Side-chain changes in a nanobody directed at a woodchuck immunoglobulin domain

The nanobody covers a patch of strands and adjoining loops on an immunoglobulin domain-containing protein from Marmota monax. This surface mixes tyrosines and aliphatic side chains with several lysines and an aspartate. All structures and outcomes described here are computed predictions, and no binding has been measured.

Target sequence: MLLQASAEEVLEGESLFLRCHGWRNWKIKKVIYYKDDMALKYSYKNQVFSITNASLNDSGSYFCKGLLQKQPCVSEPLRITVIKGELVREKEIVHSRERREDI

Starting nanobody: QVQLQESGGGLVQAGGSLRLSCAASGRTGSLVIMGWFRQAPGKEREFVAAVLLLENSTYYADSVKGRFTISRDNAKNTVFLQMNSLKPEDTAVYYCAGDEFIGEFDDAEYYDYWGKGTQVTVSS

Predicted complex (target, then binder):
Amino acid sequence: MLLQASAEEVLEGESLFLRCHGWRNWKIKKVIYYKDDMALKYSYKNQVFSITNASLNDSGSYFCKGLLQKQPCVSEPLRITVIKGELVREKEIVHSRERREDI
Amino acid sequence: QVQLQESGGGLVQAGGSLRLSCAASGRTGSLVIMGWFRQAPGKEREFVAAVLLLENSTYYADSVKGRFTISRDNAKNTVFLQMNSLKPEDTAVYYCAGDEFIGEFDDAEYYDYWGKGTQVTVSS
């Protein structure tokens, strides 16, 4: 089970989207999204978790828990960093190598 | 990592009321459900009430519905059980329970954190 993010580096004021994803696209239910071991959002049908107007305090280590085919599963943690927007162009080359996952 | 402490138990006459409190301490930000179970002498522990902490959904056993109300104080990580119209059959040790996942809200096996219990005795 994998936590997917729209980006691992997000500009302050932009939106961050997180989705808990199961093996072979199996449905996941009773999903909980965490940051730094704090529960943030419950989604029974695994709806996308959206953070609008991201702040520097939204940086952290995110993971999800859920039921994958009635089995409790936990994702590996994913580091998300919220940054100030002045440096975006220099970081595009560096961050083009980061993992990107479509739905 | 999470510690639960009940309070508010005691002796009360039938028809009376009590309010139980459960305070959570430690890494409480990981909790997603808290609830109450009870165990009478010689009986198995049974579900009373639960609340989902991220959306405030509440659930009750049929035997207490309409008489008991579960509520919470988010600022203090505390869950309450208001018990009204108490009956002798409500006599039990009441346990606070909590978990970092939402299994079956009425099944004790899905709760990892437990208080030590508080005695409630309802006299005829």
């Amino acid at each position: 089970m994998l936590l997917q993010a729209s980006a691992e580096e997000v500009l302050e004021g932009e939106s961050l989207f997180l989705r808990c994803h199961g093996w072979r696209n199996w449905k996941i239910k009773k999903v909980i999204y965490y940051k730094d071991d704090m529960a943030l959002k419950y989604s029974y049908k695994n709806q996308v978790f959206s953070i609008t107007n991201a702040s520097l305090n939204d940086s952290g280590s995110y993971f999800c828990k859920g039921l994958l085919q009635k089995q409790p599963c936990v994702s590996e943690p994913l580091r998300i960093t919220v940054i100030k927007g002045e440096l975006v162009r220099e970081k595009e080359i560096v961050h083009s190598r980061e993992r990107r996952e479509d739905i | 990592q999470v510690q639960l402490q009940e309070s508010g138990g005691g002796l009360v006459q039938a028809g009376g009321s009590l309010r139980l409190s459960c305070a959570a301490s430690g890494r409480t930000g990981s909790l997603v459900i808290m609830g109450w179970f009870r165990q009478a002498p010689g009986k198995e522990r049974e579900f009373v009430a639960a609340v989902l902490l991220l959306e405030n959904s509440t659930y009750y056993a049929d035997s207490v519905k309409g008489r008991f109300t579960i509520s919470r104080d988010n600022a203090k990580n505390t869950v309450f059980l208001q018990m009204n119209s108490l009956k002798p059959e409500d006599t039990a040790v009441y346990y606070c329970a909590g978990d970092e996942f939402i299994g079956e809200f009425d099944d004790a096996e899905y709760y990892d954190y437990w208080g030590k219990g508080t005695q409630v005795t309802v006299s005829s």

Numbering is sequential along each chain and follows no antibody scheme. At the start, binder Arg27 in CDR1 forms a salt bridge with target Asp37, binder Gly29 pairs backbone to backbone with target Ala39, and binder Leu54 in CDR2 lies along target residues 39 to 42. Each design is made from the best one so far, the incumbent, and compared with it.

Design 1 combines V32I and I102Y and is predicted to bind worse. In the incumbent, binder Val32 in CDR1 rests on target Ile32, and binder Ile102 in CDR3 on target Tyr42. The variant cannot be placed reliably. Both replacements are larger and may fit these contacts poorly, but their effects cannot be separated, and neither is kept.

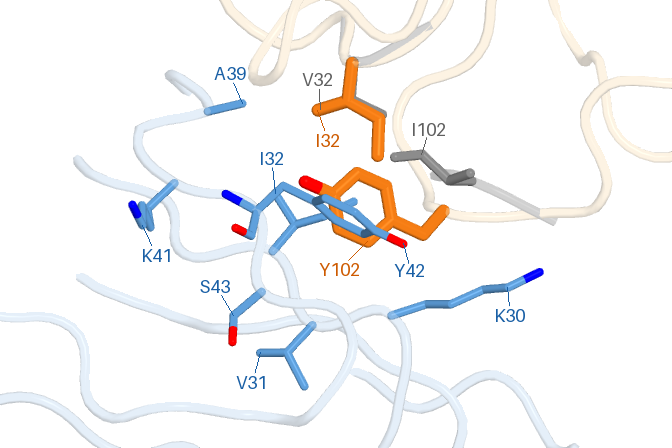
V32I and I102Y laid onto the earlier pose near target Ile32 and Tyr42, with old side chains gray, new ones orange and target residues blue. In every panel, a dashed line is a polar contact in that particular model; the text goes by what most predictions agree on, which may be fewer bonds.

Design 2 makes the single CDR2 change L52F, which is predicted to weaken binding. Binder Leu52 only grazes target Tyr42. A ring could in principle extend that contact, yet the variant has no dependable pose, and the contacts do not explain the loss. The starting design remains the incumbent.

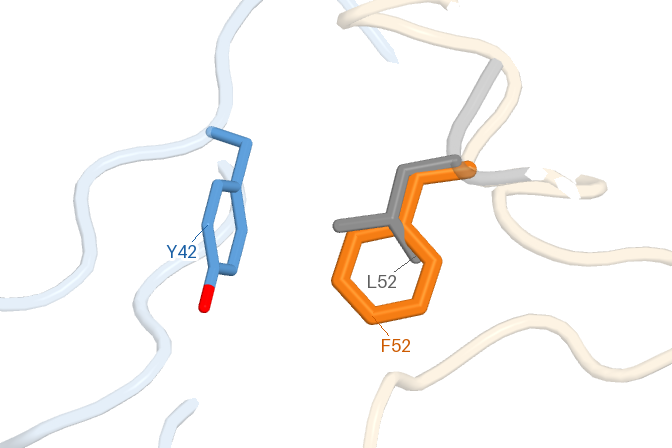
L52F beside target Tyr42.

Design 3, with S30L and E100S, is predicted to bind better and becomes the incumbent. Binder Ser30 in CDR1 only brushes target Tyr34, Asp37 and Ala39, whereas leucine packs against Asp37. In CDR3, binder Ser100 keeps the backbone hydrogen bond that glutamate makes to target Tyr34. The added packing is a plausible source of the gain, although the smaller, uncharged serine may also contribute.

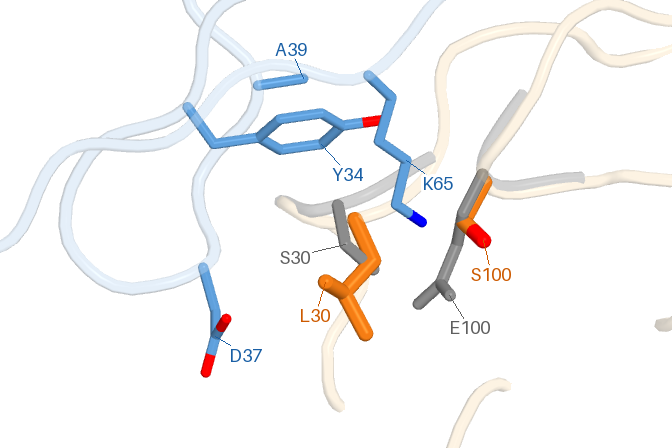
S30L and E100S with target Tyr34, Asp37, Ala39 and Lys65.

In design 4, L31Y and E55W are predicted to destabilize the complex greatly. Binder Leu31 in CDR1 makes only marginal contact with target Ala39, while binder Glu55 in CDR2 leans on target Tyr42. No reliable arrangement emerges with the two large aromatics, perhaps because one or both lack room, and the pair is discarded.

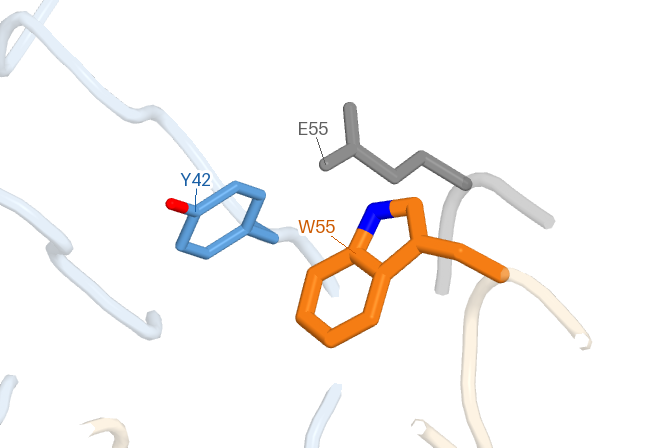
E55W beside target Tyr42.

Design 5 carries L31F, S100N, F101L and E104F, and is predicted to bind far worse. In the incumbent, binder Phe101 covers target Lys65, Gly66, Leu67 and Pro72, and binder Ser100 bonds to target Tyr34. Binder Leu31 and Glu104 lightly touch target Ala39 and Lys30, respectively. The variant's placement is uncertain, so the loss cannot be traced to any one change. All four are dropped.

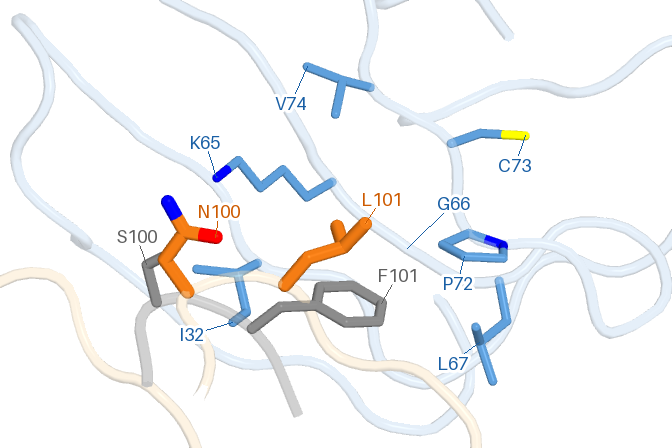
F101L and S100N near target Lys65, Gly66, Leu67 and Pro72.

Design 6 pairs L54T with E104I and is predicted to weaken binding sharply, leaving the incumbent in place. Binder Leu54 spans target Ala39, Leu40, Lys41 and Tyr42, a stretch that the shorter, more polar threonine may be unable to cover. Isoleucine at binder position 104 also removes a negative charge near target Lys30. Without a trustworthy pose, both explanations remain conjecture.

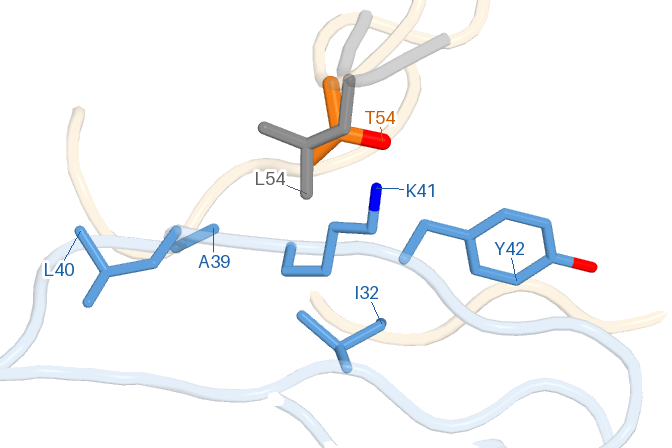
L54T with target Ile32 and Ala39 through Tyr42.

With L54W and I102Y, design 7 is predicted to bind much worse and is set aside. Binder Leu54 lies along target Ala39 to Tyr42, and binder Ile102 meets target Ile32 and Tyr42. Bulky rings at both positions could crowd that shared tyrosine, though the variant is too poorly located to show this.

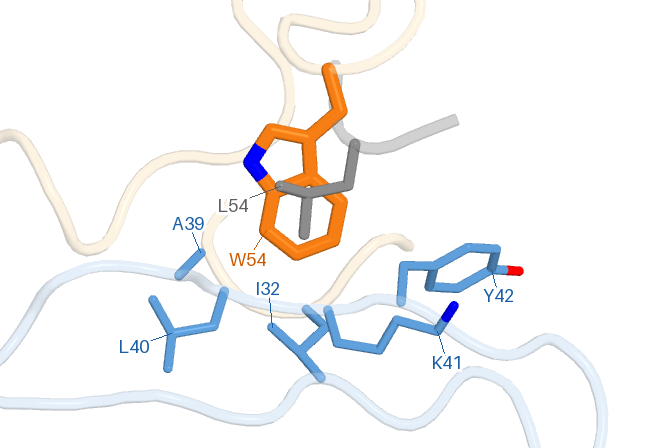
L54W with target Ile32 and Ala39 through Tyr42.

Design 8 introduces G29V, V32I and S100M, which together are predicted to destabilize the complex severely. Binder Gly29 shares a backbone hydrogen bond with target Ala39, a close approach that a branched side chain might obstruct. The other changes enlarge binder Val32, which sits on target Ile32, and binder Ser100, which bonds to target Tyr34. No clear binding mode results, and none of the three is retained.

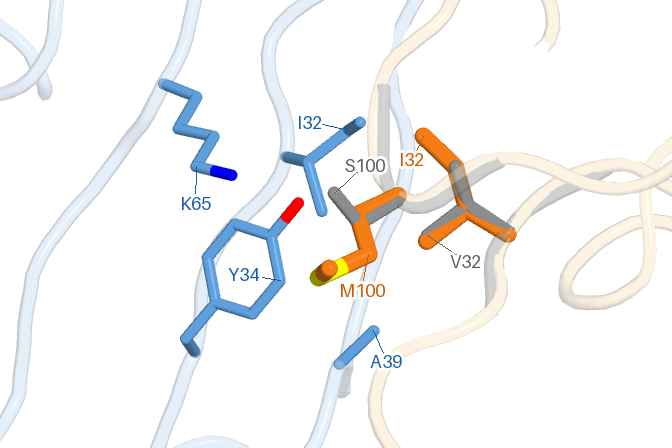
S100M and V32I laid onto the earlier pose, with target Ile32, Tyr34, Ala39 and Lys65.

Design 9 contains only D99G, in CDR3, and is predicted to strengthen binding. Neither aspartate nor glycine makes a lasting contact with the target, but the neighboring binder Ser100 gains a backbone hydrogen bond to target Lys65. Glycine allows backbone angles that other residues disfavor, so it may let the loop settle more closely against the strand. The change is carried forward.

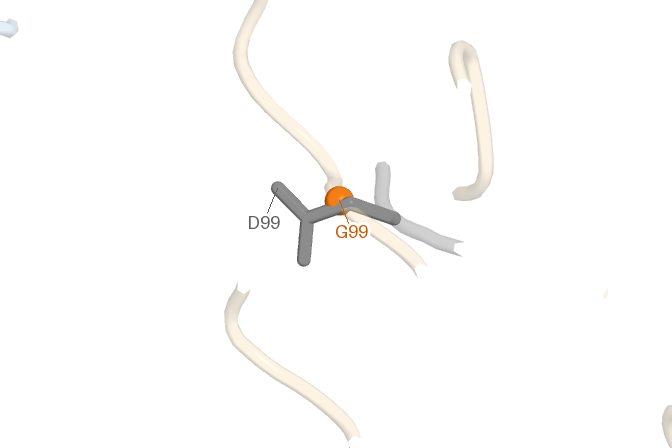
D99G, with no target residue close enough to be drawn.

In design 10, L52F and I102M are predicted to stabilize the complex, and both enter the incumbent. Binder Phe52 packs against target Tyr42, which leucine scarcely reaches. Binder Met102 keeps isoleucine's contacts with target Ile32 and Tyr42 and extends to target Lys30. Elsewhere, binder Leu30 gains packing with target Tyr34, while binder Glu55 loses its packing with target Tyr42. Because L52F alone is unfavorable in design 2, its value appears to depend on context, perhaps on the flexible methionine or on the changes adopted since.

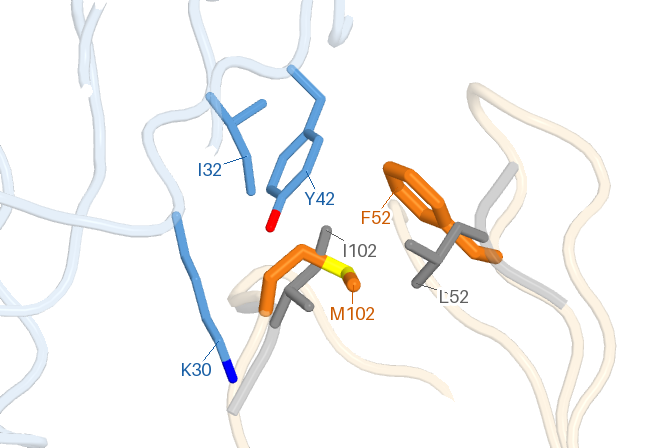
I102M and L52F with target Lys30, Ile32 and Tyr42.

Design 11 restores two starting residues through L30S and F52L, and is predicted to bind far worse. Binder Leu30 packs against target Tyr34 and Asp37 and makes backbone hydrogen bonds to both, whereas serine manages only glancing contacts. Binder Leu52 likewise falls back to a light touch on target Tyr42, and the return of binder Glu55 to that tyrosine does not compensate. The result suggests that the larger nonpolar side chain matters at one or both sites, and the incumbent keeps both.

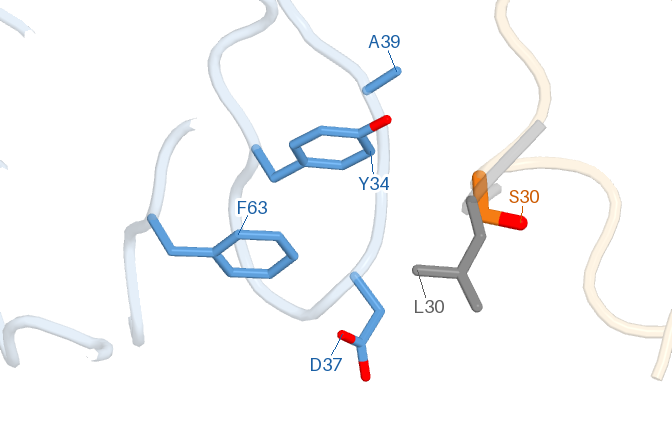
L30S with target Tyr34, Asp37, Ala39 and Phe63.

The changes in design 12, L30E and S100H, are predicted to weaken binding greatly and are not adopted. Glutamate would replace binder Leu30's nonpolar packing with a negative charge beside target Asp37. Histidine might disrupt the hydrogen bonds from binder Ser100 to target Tyr34 and Lys65. Either could explain why the variant finds no well-defined position.

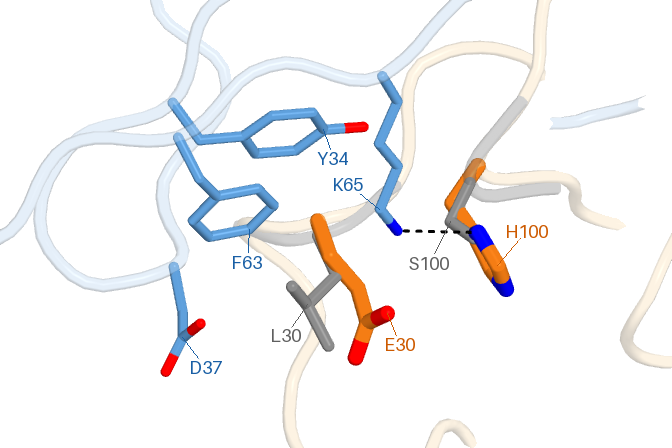
L30E and S100H with target Tyr34, Asp37, Phe63 and Lys65.

Design 13 makes L54I alone and is predicted to bind much worse. Binder Leu54 contacts target Ala39, Lys41 and Tyr42, but isoleucine retains only Ala39. The two side chains are isomers of similar hydrophobicity, so shape is the likely cause: leucine branches farther from the backbone and seems better able to spread along this strand. The incumbent keeps its leucine.

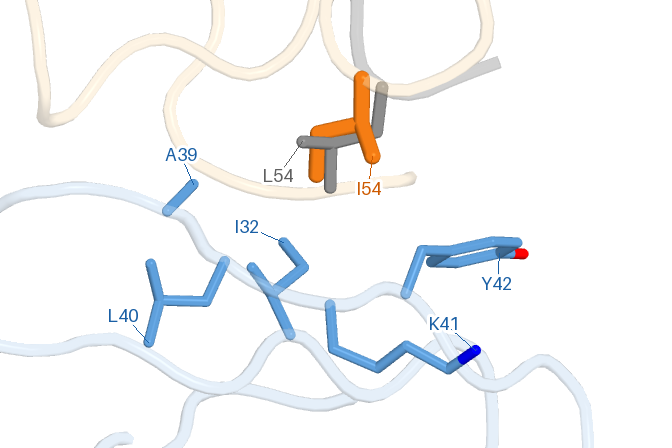
L54I with target Ile32 and Ala39 through Tyr42.

Design 14 alters CDR3 with F101L, E104D and F105V, and is predicted to bind better. Binder Leu101 keeps phenylalanine's contacts with target Lys65 and Pro72 but gives up Cys73 and Val74. Binder Asp104 preserves the salt bridge to target Lys30, and neither residue at binder position 105 steadily touches the target. Binder Tyr110 gains packing with target Pro72, and binder Leu54 reaches target Ile32 as binder Met102 leaves it. Smaller side chains may allow the loop to reseat, though no single change can be credited. All three are kept, including F101L, which design 5 carries in a losing combination.

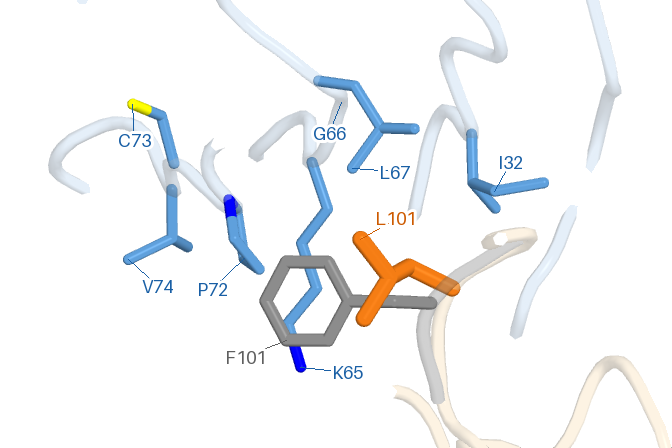
F101L near target Lys65, Pro72, Cys73 and Val74.

Design 15 places L30I and L31K in CDR1 and is predicted to destabilize the complex markedly. Isoleucine, branched next to the backbone, may disturb the packing and hydrogen bonds of binder Leu30 with target Tyr34 and Asp37. Lysine adds a charge where binder Leu31 skims target Ala39. The variant yields no credible pose to distinguish these possibilities, and the incumbent stands.

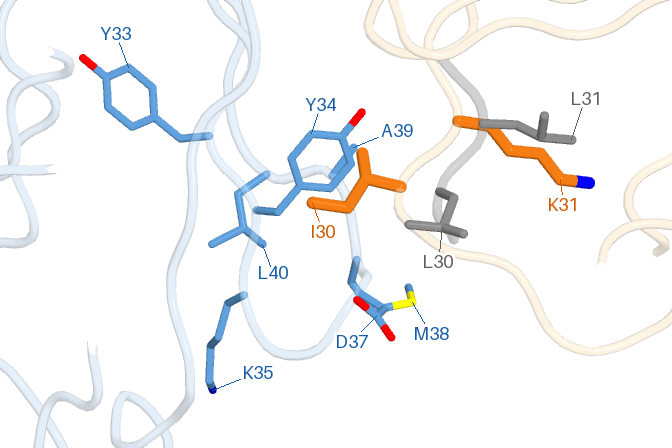
L30I and L31K laid onto the earlier pose near target Tyr34, Asp37 and Ala39.

Design 16 brings together L30M, M102L, A108P and D112E, which are predicted to strengthen binding and are all retained. Binder Met30 loses leucine's backbone hydrogen bond to target Tyr34, but keeps the packing with Tyr34 and Asp37 and the backbone pairing with Asp37, and also reaches target Phe63. Binder Leu102 stays on target Tyr42 without methionine's contact to target Lys30. Binder Pro108, like alanine, has no persistent target contact, while binder Glu112 just reaches target Lys65. Binder Phe52 and Leu101 gain packing with target Ile32 and Gly66, respectively. The reach of Met30 and a stiffening of CDR3 by proline are possible contributors, but neither is tested alone.

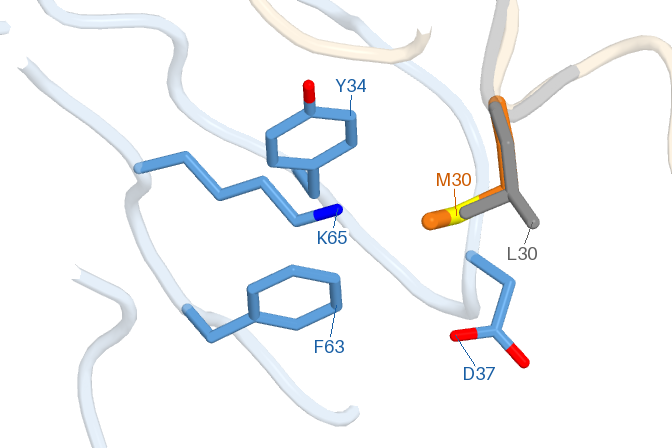
L30M with target Tyr34, Asp37, Phe63 and Lys65.

Design 16 is the best overall and is predicted to bind far better than the starting nanobody. It differs from the start by S30M, L52F, D99G, E100S, F101L, I102L, E104D, F105V, A108P and D112E.

Final nanobody: QVQLQESGGGLVQAGGSLRLSCAASGRTGMLVIMGWFRQAPGKEREFVAAVFLLENSTYYADSVKGRFTISRDNAKNTVFLQMNSLKPEDTAVYYCAGGSLLGDVDDPEYYEYWGKGTQVTVSS

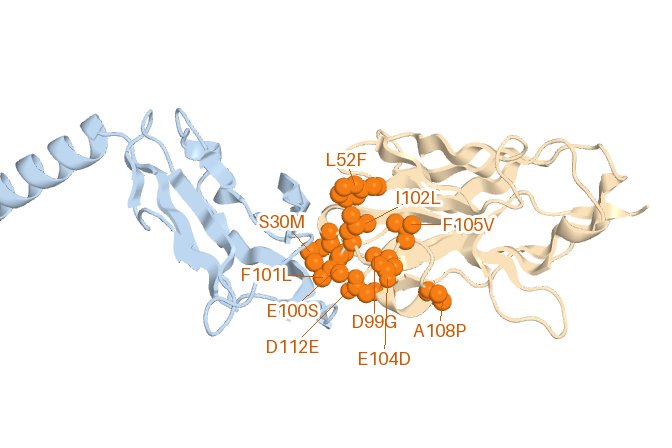
The whole final complex, with the target pale blue, the binder pale orange and the side chains that differ from the start as orange spheres.

Against this target, the predictions favor well-shaped nonpolar side chains over the strands. Binder position 30 suits leucine or methionine against target Tyr34 and Asp37. Binder Val32, Phe52, Leu54 and a leucine or methionine at 102 cover target Ile32 and Tyr42, with the clearest evidence for Leu54 and only context-dependent support for Phe52. Binder Leu101 and Tyr110 cover the region around target Pro72. The favored polar contacts are salt bridges from binder Arg27 to target Asp37 and from an acidic binder residue 104 to target Lys30, together with hydrogen bonds from the small binder residues Gly29, Ser100 and Gly103. Glycine at binder position 99 appears to help indirectly. The predictions argue directly against isoleucine at binder position 54. On the weaker evidence of combined changes, they also disfavor threonine or tryptophan there, serine, glutamate or isoleucine at 30, aromatics or lysine at 31, larger residues at 29, 32, 55 and 100, tyrosine at 102, and loss of the negative charge at 104.